The target is a DUF4157 domain-containing protein from Gammaproteobacteria; the sequence may be one domain of it.

Target: MINNNYVPEWYETPFQHLNYTLVRNQIQLDILFDTVKAPFKFLDGGADARVNFTQGYAIVQIAESNQWDLMQIHGLLLHEAVHIWQEIKLLMGENDPSVEFEAYSIQALAQDLFEMYEQSEISHELDK

Starting binder, the first baseline: GEEKKKEIIKIMFEKRLKYLLSNLSGMVRDAKRIVEEVIEMALNPGNMDEKEFIKKVKEALYLLVMIPDTIIKIIKSIIKYKKANQ

Backbone model:
Amino acid sequence: MINNNYVPEWYETPFQHLNYTLVRNQIQLDILFDTVKAPFKFLDGGADARVNFTQGYAIVQIAESNQWDLMQIHGLLLHEAVHIWQEIKLLMGENDPSVEFEAYSIQALAQDLFEMYEQSEISHELDK
Amino acid sequence: GEEKKKEIIKIMFEKRLKYLLSNLSGMVRDAKRIVEEVIEMALNPGNMDEKEFIKKVKEALYLLVMIPDTIIKIIKSIIKYKKANQ
């Protein structure tokens, strides 16, 4: 369930090539307007998740669904983390990254997205 | 409530700090191993494949730069948390 107090914050990719964040709906995406000068429609085209790139920014979008368990959510977010990594590779001009550099970069991106998703949800399990 | 929001902020900070520290530990371990491999290749140049050597040097350099990048993220995360508790 979406946390109404969530305000998307900008995280930095490895080596600060991009700033990235996560939004759950059009309202949260609209908050970013002062930073991102080219507004767009949340999940335009009807995907479950996607990432949009604009001049130094990456905006991950993932819908609310009561059908998805955490495994599905992490799979969707990992998919978008890979797209951010692919964009970073283009920005660096790196066609053949070392295996550990690539692995740790994708891991950091995915872990940040998992943390952002958790911030965007109402916590149900504080003291178990 | 305000107390609940502070608790959530603390939990999220602690979770992020944990994975950043875990990542840092792994990077240091892997960087040490890869640097040792590069040194061994340099000490035995008669059997060295130049392309493989350059690839290993590149891997070592990227990891050695990722370490300070991760430390900076840890520091920024701590500063952000401290400001949120003022």
């Amino acid at each position: 369930m979406i946390n109404n107090n969530y305000v998307p914050e900008w995280y930095e990719t490895p080596f600060q090539h991009l700033n990235y964040t996560l939004v759950r709906n059009q309202i949260q995406l609209d908050i970013l307007f002062d930073t991102v000068k080219a507004p767009f429609k949340f999940l335009d085209g009807g995907a479950d998740a996607r990432v949009n790139f604009t001049q130094g920014y990456a905006i991950v979008q993932i819908a609310e669904s009561n059908q998805w368990d955490l495994m599905q959510i992490h799979g969707l977010l990992l998919h978008e983390a890979v797209h951010i990594w692919q964009e970073i590779k283009l920005l660096m001009g790196e066609n053949d990254p070392s295996v550990e550099f690539e692995a740790y970069s994708i891991q950091a991106l995915a872990q940040d997205l998992f943390e952002m998703y958790e911030q965007s949800e109402i916590s149900h399990e504080l003291d178990k | 409530g305000e107390e609940k929001k502070k608790e959530i902020i603390k939990i999220m900070f602690e979770k992020r700090l944990k994975y950043l520290l875990s990542n840092l530990s792994g990077m240091v371990r892997d960087a040490k191993r890869i640097v040792e491999e590069v040194i061994e290749m340099a000490l035995n140049p008669g059997n060295m494949d130049e392309k493989e050597f350059i690839k290993k040097v590149k891997e070592a350099l990227y990891l050695l730069v990722m370490i300070p990048d991760t430390i900076i993220k840890i520091i920024k995360s701590i500063i952000k948390y401290k400001k949120a508790n003022q």

Every structure and every effect described here was computed from models of the interface; none was measured in an experiment.

### E59K + D69E

On the binder's second helix, Glu59 packs against the target's Ser98 and Glu100 and hydrogen-bonds to the backbone of Glu100, although the two acids also sit close together. Asp69, further along, packs on target Pro14 and Phe15 and hydrogen-bonds to the backbone of Phe15. What happens when Glu59 becomes Lys and Asp69 becomes Glu?

The variant is predicted to weaken binding, so the baseline stands. The model places neither new side chain reliably, so no new contacts can be read. Lys59 should suit acidic Glu100 by charge, but both replacements are longer, and crowding is one possible reason. The pair cannot be separated.

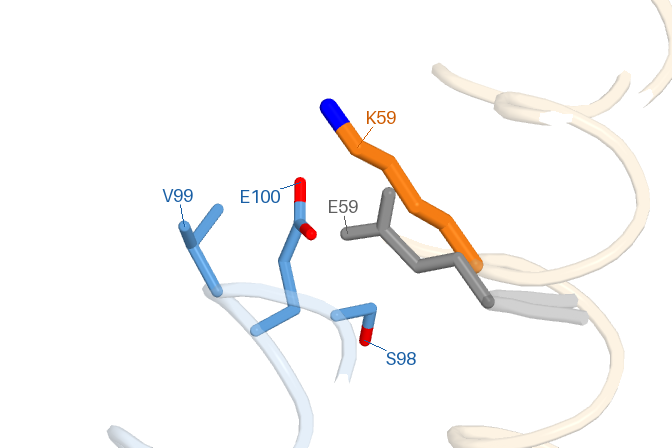
E59K, with the old side chain in gray, the new one in orange and target residues Ser98, Val99 and Glu100 in blue. In every panel, a dashed line is a polar contact in that particular model; only those that persist from model to model count as bonds in the text.

### K5R

Lys5, near the start of the binder's first helix, only grazes target Asn5. Does it matter if Arg takes its place, keeping the positive charge on a bulkier group?

The modelled interface is essentially unchanged, and the substitution is not carried forward. Arg5 makes no lasting contact with the target. Elsewhere, binder Lys73 gains a salt bridge with target Asp112, while binder Asp69 loses its contacts with Phe15. A like-for-like charge at a spot with so little contact probably has little to alter.

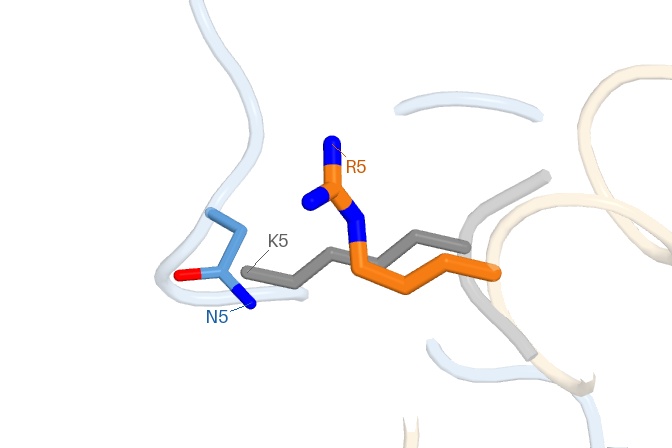
K5R, with target residue Asn5.

### E59Y

Here Glu59 is replaced alone. In the baseline it touches target Ser98 and Glu100, with a hydrogen bond to the Glu100 backbone. Can a large aromatic side chain do the job instead?

This substitution is computed to be unfavorable, and Glu59 stays. The model gives no trustworthy position for Tyr59, so its contacts remain unknown. Tyr is much bulkier than Glu and carries no charge; poor fit beside Ser98 and Glu100 is a reasonable inference, not something the model shows.

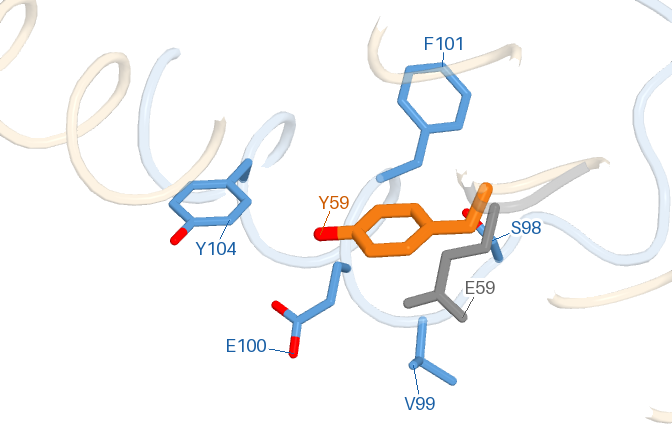
E59Y, with the variant laid onto the earlier design's pose and target residues Ser98, Val99, Glu100, Phe101 and Tyr104.

### Y19R

Tyr19, on the first helix, packs on target Gln111 and Glu115 and hydrogen-bonds to Asp112, as well as to the backbone of Gln111 and Asp112. With two acids nearby, how does Arg fare here?

The modelled interface deteriorates, and the baseline keeps Tyr19. Arg19 has no dependable placement. Its positive charge looks suited to Asp112 and Glu115, so charge matching alone evidently does not settle the matter. Perhaps a long, charged side chain is harder to accommodate at this position.

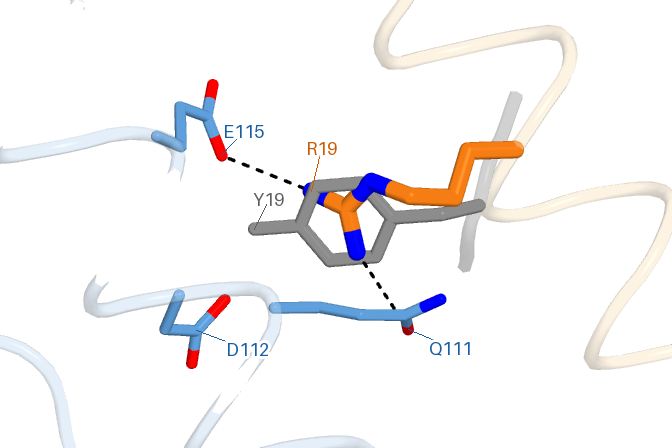
Y19R, with target residues Gln111, Asp112 and Glu115.

### K73R

Lys73, late in the second helix, hydrogen-bonds to the backbone of target Glu12. Does Arg, equally positive but larger, change the picture?

Binding is predicted to stay about the same, so Lys73 remains. Arg73 hydrogen-bonds to the backbone of target Glu12 and Thr13 and forms a salt bridge with Asp112. Either residue supplies the positive charge that suits this acidic neighborhood, which may be why the extra contacts bring no clear gain.

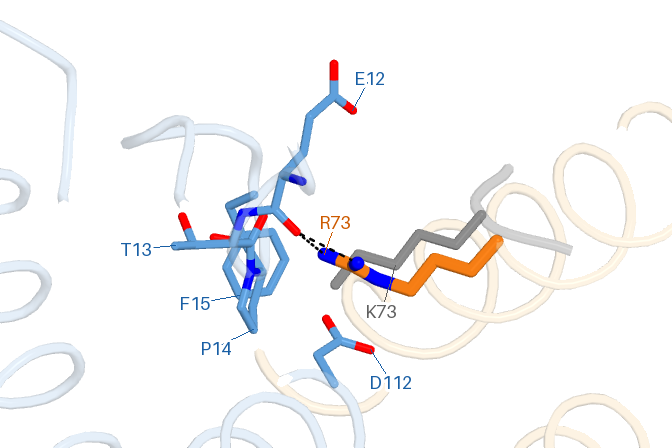
K73R, with target residues Glu12, Thr13, Pro14, Phe15 and Asp112.

### K10L + E59G

Lys10, on the first helix, has no lasting contact with the target. Glu59 has its contacts with target Ser98 and Glu100. What if the first becomes Leu and the second loses its side chain altogether, as Gly?

The variant comes out level with the baseline and is not adopted. Leu10 still touches nothing steadily, and Gly59 only grazes Ser98. Binder Arg33 and Ile34 now contact target Glu100, while Lys58, Leu63 and Asp69 each lose a contact. Gains and losses may roughly cancel.

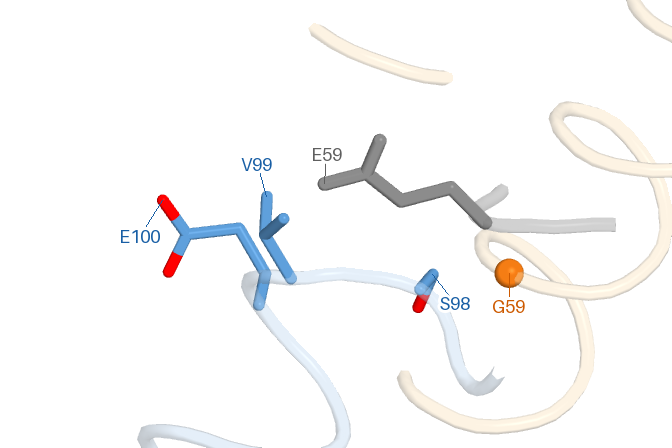
E59G, with target residues Ser98, Val99 and Glu100.

### Y19H + M27A

Tyr19 holds its contacts with target Gln111, Asp112 and Glu115; Met27, two turns along the same helix, packs on target Tyr104. How does the binder cope with His at 19 and Ala at 27?

Together these substitutions are predicted to weaken binding, and neither is kept. The model is unsure where both side chains go. Ala is far smaller than Met and offers less surface to Tyr104, which may contribute, but the pair does not reveal how much each change costs.

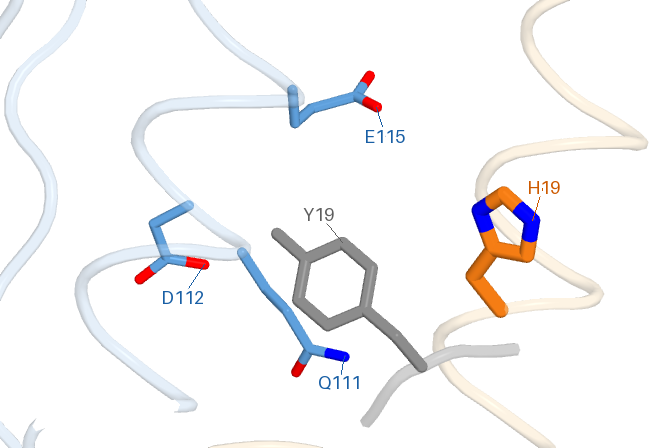
Y19H, with target residues Gln111, Asp112 and Glu115.

### M12N + R16V

One turn apart on the first helix, Met12 packs on target Glu118 and Gln119, while Arg16 packs on Tyr11 and Glu115 and forms a salt bridge with Asp112. Can Asn and Val replace them?

The combination is computed to be unfavorable, leaving the baseline as it was. Neither replacement is positioned with confidence. Val16 has no charge with which to answer Asp112, a plausible part of the loss; the share belonging to Asn12 is unknown.

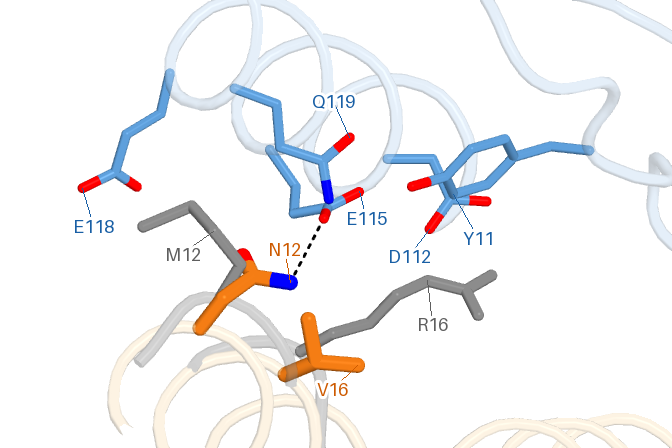
M12N + R16V, with target residues Tyr11, Asp112, Glu115, Glu118 and Gln119.

### V65P

Val65 sits in the second helix and packs on target Phe15. Proline is also nonpolar, but it cannot provide the usual backbone hydrogen bond within a helix. Which property counts for more?

Neither shows a clear effect: the modelled interface holds level, and Val65 is retained. Pro65 still packs on Phe15, consistent with the need for a nonpolar surface there. Nearby, binder Tyr62 gains contact with target Met92, while Lys58 loses its hydrogen bond to the Asp96 backbone and Leu63 its packing on Glu100.

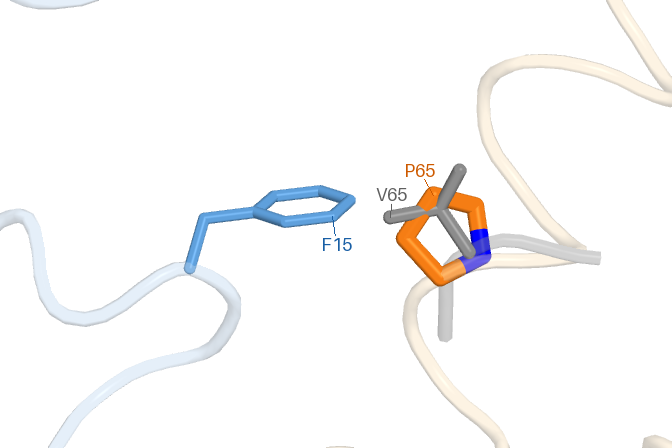
V65P, with target residue Phe15.

### K80Y

Near the end of the second helix, Lys80 forms a salt bridge with target Glu9. What follows if an uncharged aromatic residue stands there?

The substitution is predicted to weaken binding, so Lys80 stays. Tyr80 cannot be placed with confidence. It has no positive charge to pair with Glu9, and losing that attraction is the likeliest explanation.

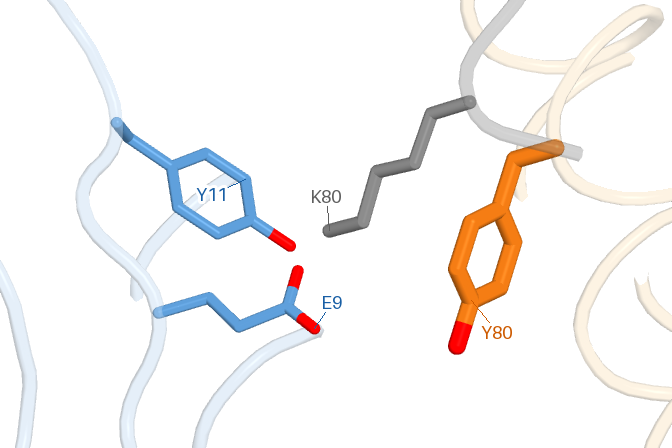
K80Y, with target residues Glu9 and Tyr11.

### M27L

Met27 packs on target Tyr104. Is Leu, another nonpolar side chain of similar bulk, an equivalent choice?

By the computed outcome, roughly yes: there is no meaningful change, and Met27 is kept. Leu27 also packs on Tyr104. Binder Tyr62 gains contact with target Phe15, while Met12 loses Gln119 and Leu63 loses Tyr104. Similar size and polarity probably explain the similar result.

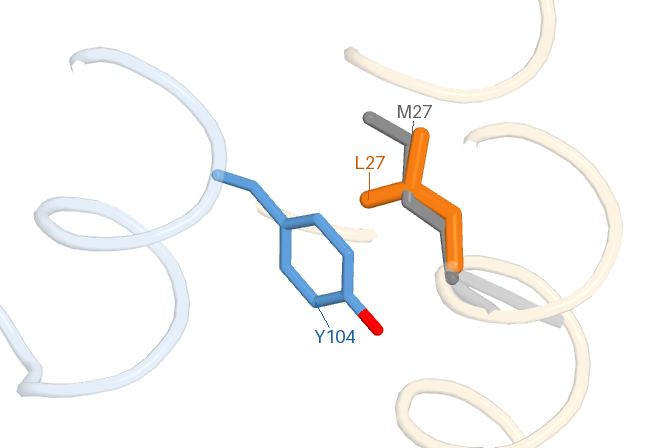
M27L, with target residue Tyr104.

### Y62R

Tyr62, on the second helix, hydrogen-bonds to target Glu94 and packs on Phe101. Does exchanging its ring for a flexible positive side chain alter the prediction?

Not noticeably; the variant matches the baseline without replacing it. Arg62 forms a salt bridge with Glu94 and still packs on Phe101. It seems that this position can serve both an acidic and an aromatic neighbor in either of two ways.

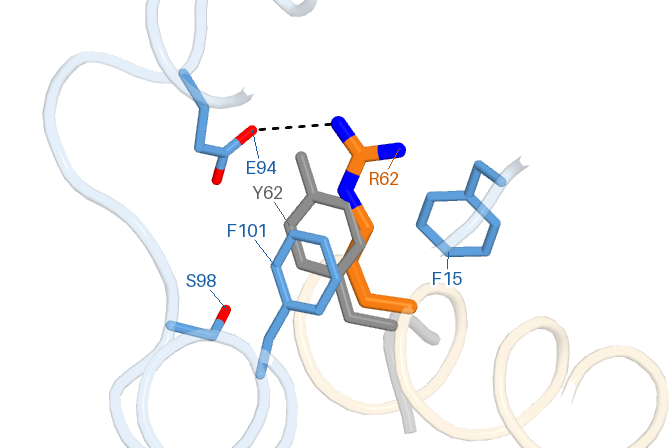
Y62R, with target residues Phe15, Glu94, Ser98 and Phe101.

### K4E

Lys4, at the start of the first helix, packs on target Leu126. What does reversing its charge do?

Binding is predicted to be about unchanged, and Lys4 remains. Glu4 keeps no steady contact with the target. Losing the Leu126 contact at no clear cost suggests that Lys4 contributes little, though binder Tyr62 also gains contact with target Phe15, which may compensate.

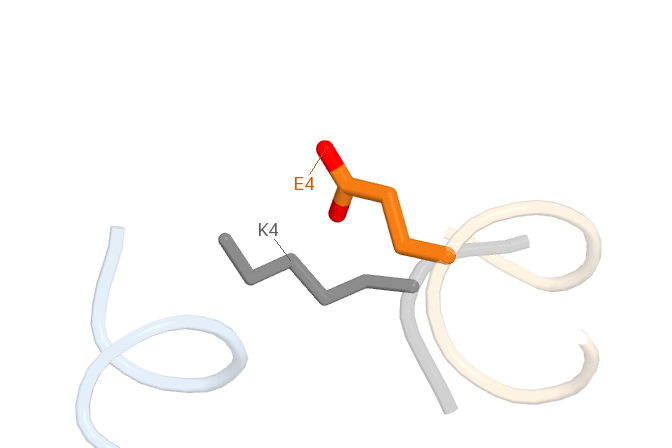
K4E, with the old binder laid onto the new pose and no target residue close enough to be drawn.

### M12H + E59G

Met12 packs on target Glu118 and Gln119; Glu59 touches Ser98 and Glu100. What does a binder with His at 12 and Gly at 59 look like?

The modelled interface improves, and both substitutions enter the baseline. His12 packs on target Glu115, Glu118 and Gln119 and hydrogen-bonds to Glu115, whereas Gly59 barely meets Ser98. Binder Arg33 and Ile34 also reach Glu100. His12, which is polar and aromatic, may suit this acidic patch. E59G gave no clear change when paired with K10L, which points toward position 12 without proving it.

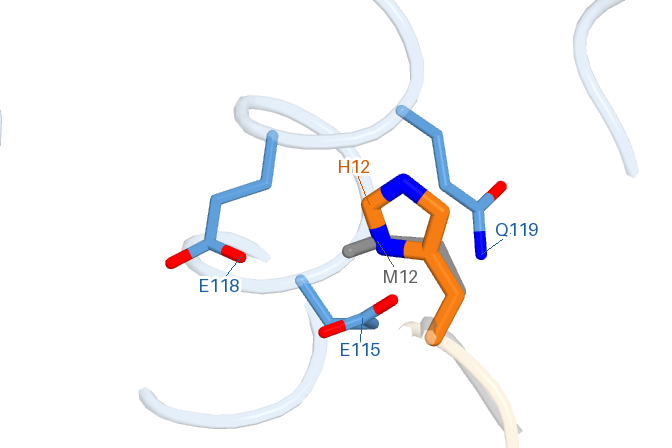
M12H, with target residues Glu115, Glu118 and Gln119.

### R16K + M66E

Arg16 packs on target Tyr11 and pairs with Asp112. Met66, on the second helix, packs on Pro14, Phe15, Phe101 and Tyr104. How do Lys at 16 and Glu at 66 perform?

The modelled interface deteriorates sharply, by a large margin, and the baseline is unchanged. Neither new side chain has a reliable position. R16K preserves the positive charge, while M66E puts a negative one among mostly nonpolar and aromatic residues, so Glu66 is the likelier culprit. The pair leaves that unproven.

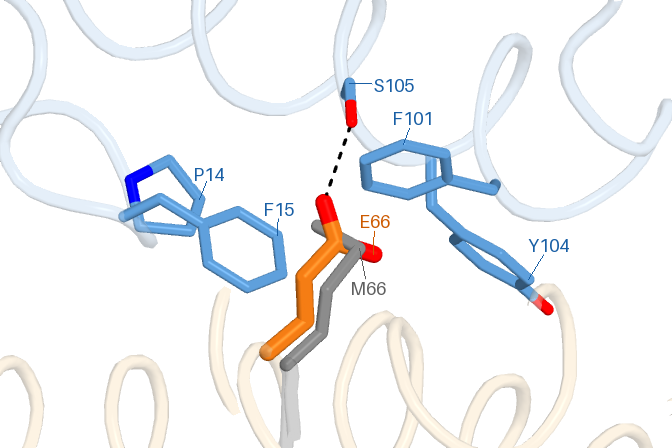
M66E, with target residues Pro14, Phe15, Phe101, Tyr104 and Ser105.

### G1S + H12M

Gly1 lies in the loop at the binder's start, with no lasting target contact. His12 touches target Glu115, Glu118 and Gln119. What if Ser replaces the first and Met returns at the second?

The variant is predicted to weaken binding, so His12 and Gly1 stay. Met12 packs on Glu118 and Gln119 but lacks the hydrogen bond to Glu115. Ser1 touches nothing steadily, so losing His12's polar contact is the more plausible cause, even though binder Arg16 gains a salt bridge with Glu115.

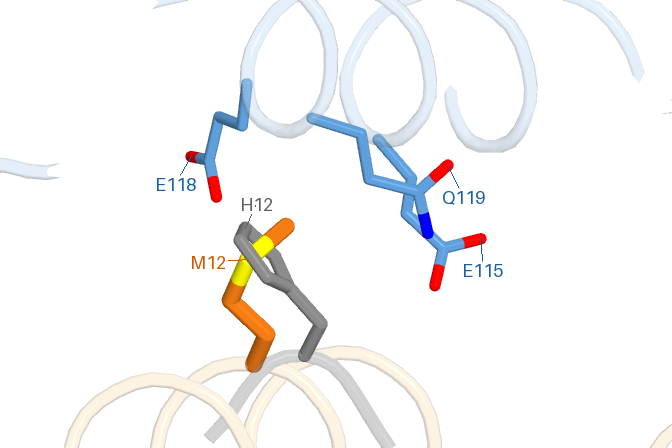
H12M, with target residues Glu115, Glu118 and Gln119.

### Y19I

In the current baseline, Tyr19 packs on target Gln111 and hydrogen-bonds to Asp112. Can Ile, with neither ring nor hydroxyl, stand in?

It is computed to be favorable, and Ile19 joins the baseline. Ile19 itself only skims Gln111, so its direct contacts do not explain the gain. Elsewhere, binder Lys5 and Ile9 now pack on target Leu126, which may help, while His12 loses Gln119, Arg16 loses Tyr11 and Met66 loses Phe15.

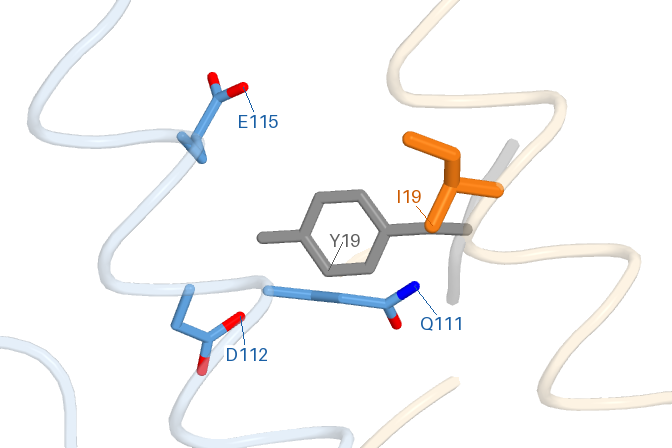
Y19I, with target residues Gln111, Asp112 and Glu115.

### N23L

One turn after Ile19, Asn23 hydrogen-bonds to target Gln107 and Gln111. What happens if those polar contacts are traded for a nonpolar side chain?

The substitution is predicted to strengthen binding, and the baseline now has Leu23. Leu23 packs on target Tyr104, Gln107 and Ala108, and Ile19 regains packing on Gln111. Nonpolar contact with Tyr104 and Ala108 probably outweighs the lost hydrogen bonds.

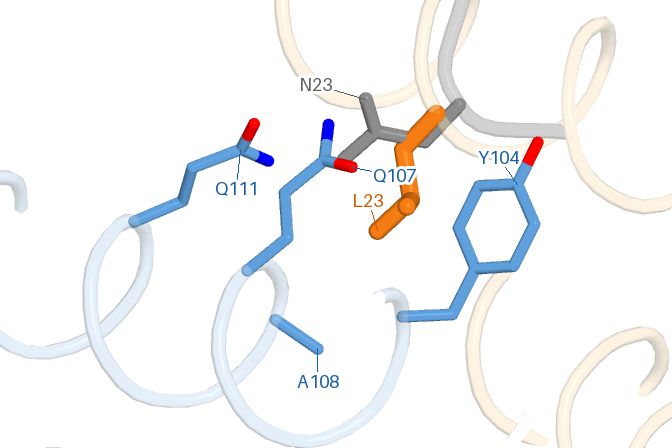
N23L, with target residues Tyr104, Gln107, Ala108 and Gln111.

### G59E + P68L

Gly59 barely meets target Ser98, and Pro68, further along the second helix, has no steady target contact. What is the effect of restoring Glu at 59 and placing Leu at 68?

The modelled interface improves, and both substitutions are carried forward. Glu59 packs on Ser98 and hydrogen-bonds to it, while Leu68 still makes no steady contact. Binder Ile34 loses Glu100, and Lys55 loses its packing on Asp96 and Ser98. The regained polar contact may help; Leu also suits a helix better than Pro, but the two effects cannot be divided.

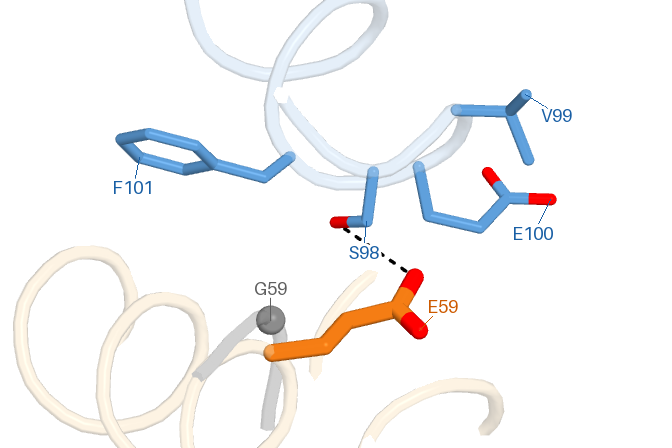
G59E, with target residues Ser98, Val99, Glu100 and Phe101.

### The best design and what the target wants

The last baseline is the overall best, predicted to be far better than the start. It differs by M12H, Y19I, N23L and P68L, with Glu59 back in place.

Best design: GEEKKKEIIKIHFEKRLKILLSLLSGMVRDAKRIVEEVIEMALNPGNMDEKEFIKKVKEALYLLVMILDTIIKIIKSIIKYKKANQ

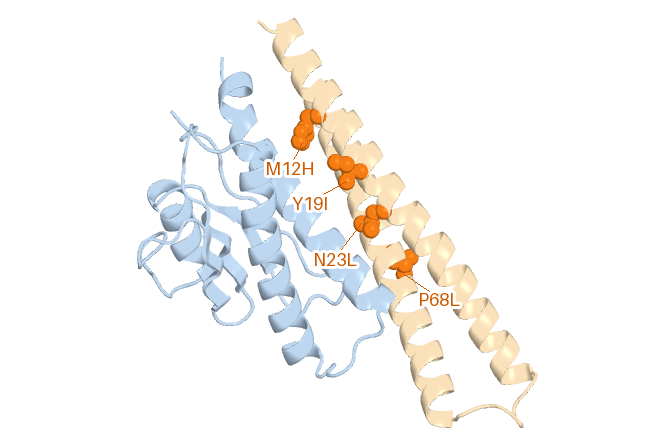
The whole final complex, with the target in pale blue, the binder in pale orange and the side chains that differ from the start as orange spheres.

The predictions favor a binder that meets two kinds of surface. The first is nonpolar and aromatic: target Pro14, Phe15, Phe101, Tyr104 and Ala108. Binder positions 23, 27, 65 and 66 face it. Leu is favored at 23, Met and Leu look equivalent at 27, and Val or Pro serves at 65. Met66 touches several of these residues at once, and a charge there is best avoided, though Glu66 was tried only alongside R16K.

The second surface is acidic. Lys80 beside target Glu9 is worth keeping, since Tyr is predicted to be worse. Position 73, near Glu12 and Asp112, accepts Lys or Arg. Arg16 pairs with Asp112 and is the safe choice, although Val and Lys were tested there only in pairs. Position 62 accepts Tyr or Arg, both of which reach Glu94 or Phe101.

Charge matching is not a complete rule. At 19, beside Asp112, Arg is unfavorable and Ile favorable; His did poorly, but only together with M27A. At 12, His is favored over Met near Glu115, with the caution that each comparison included a second substitution.

At 59, Glu is the best-supported choice, Gly is tolerated, and Tyr is to be avoided; Lys also fared badly, but in a pair. Positions 4 and 5 tolerated the single changes tried in the starting design, so they offer less leverage, though Lys5 does touch Leu126 in the final model.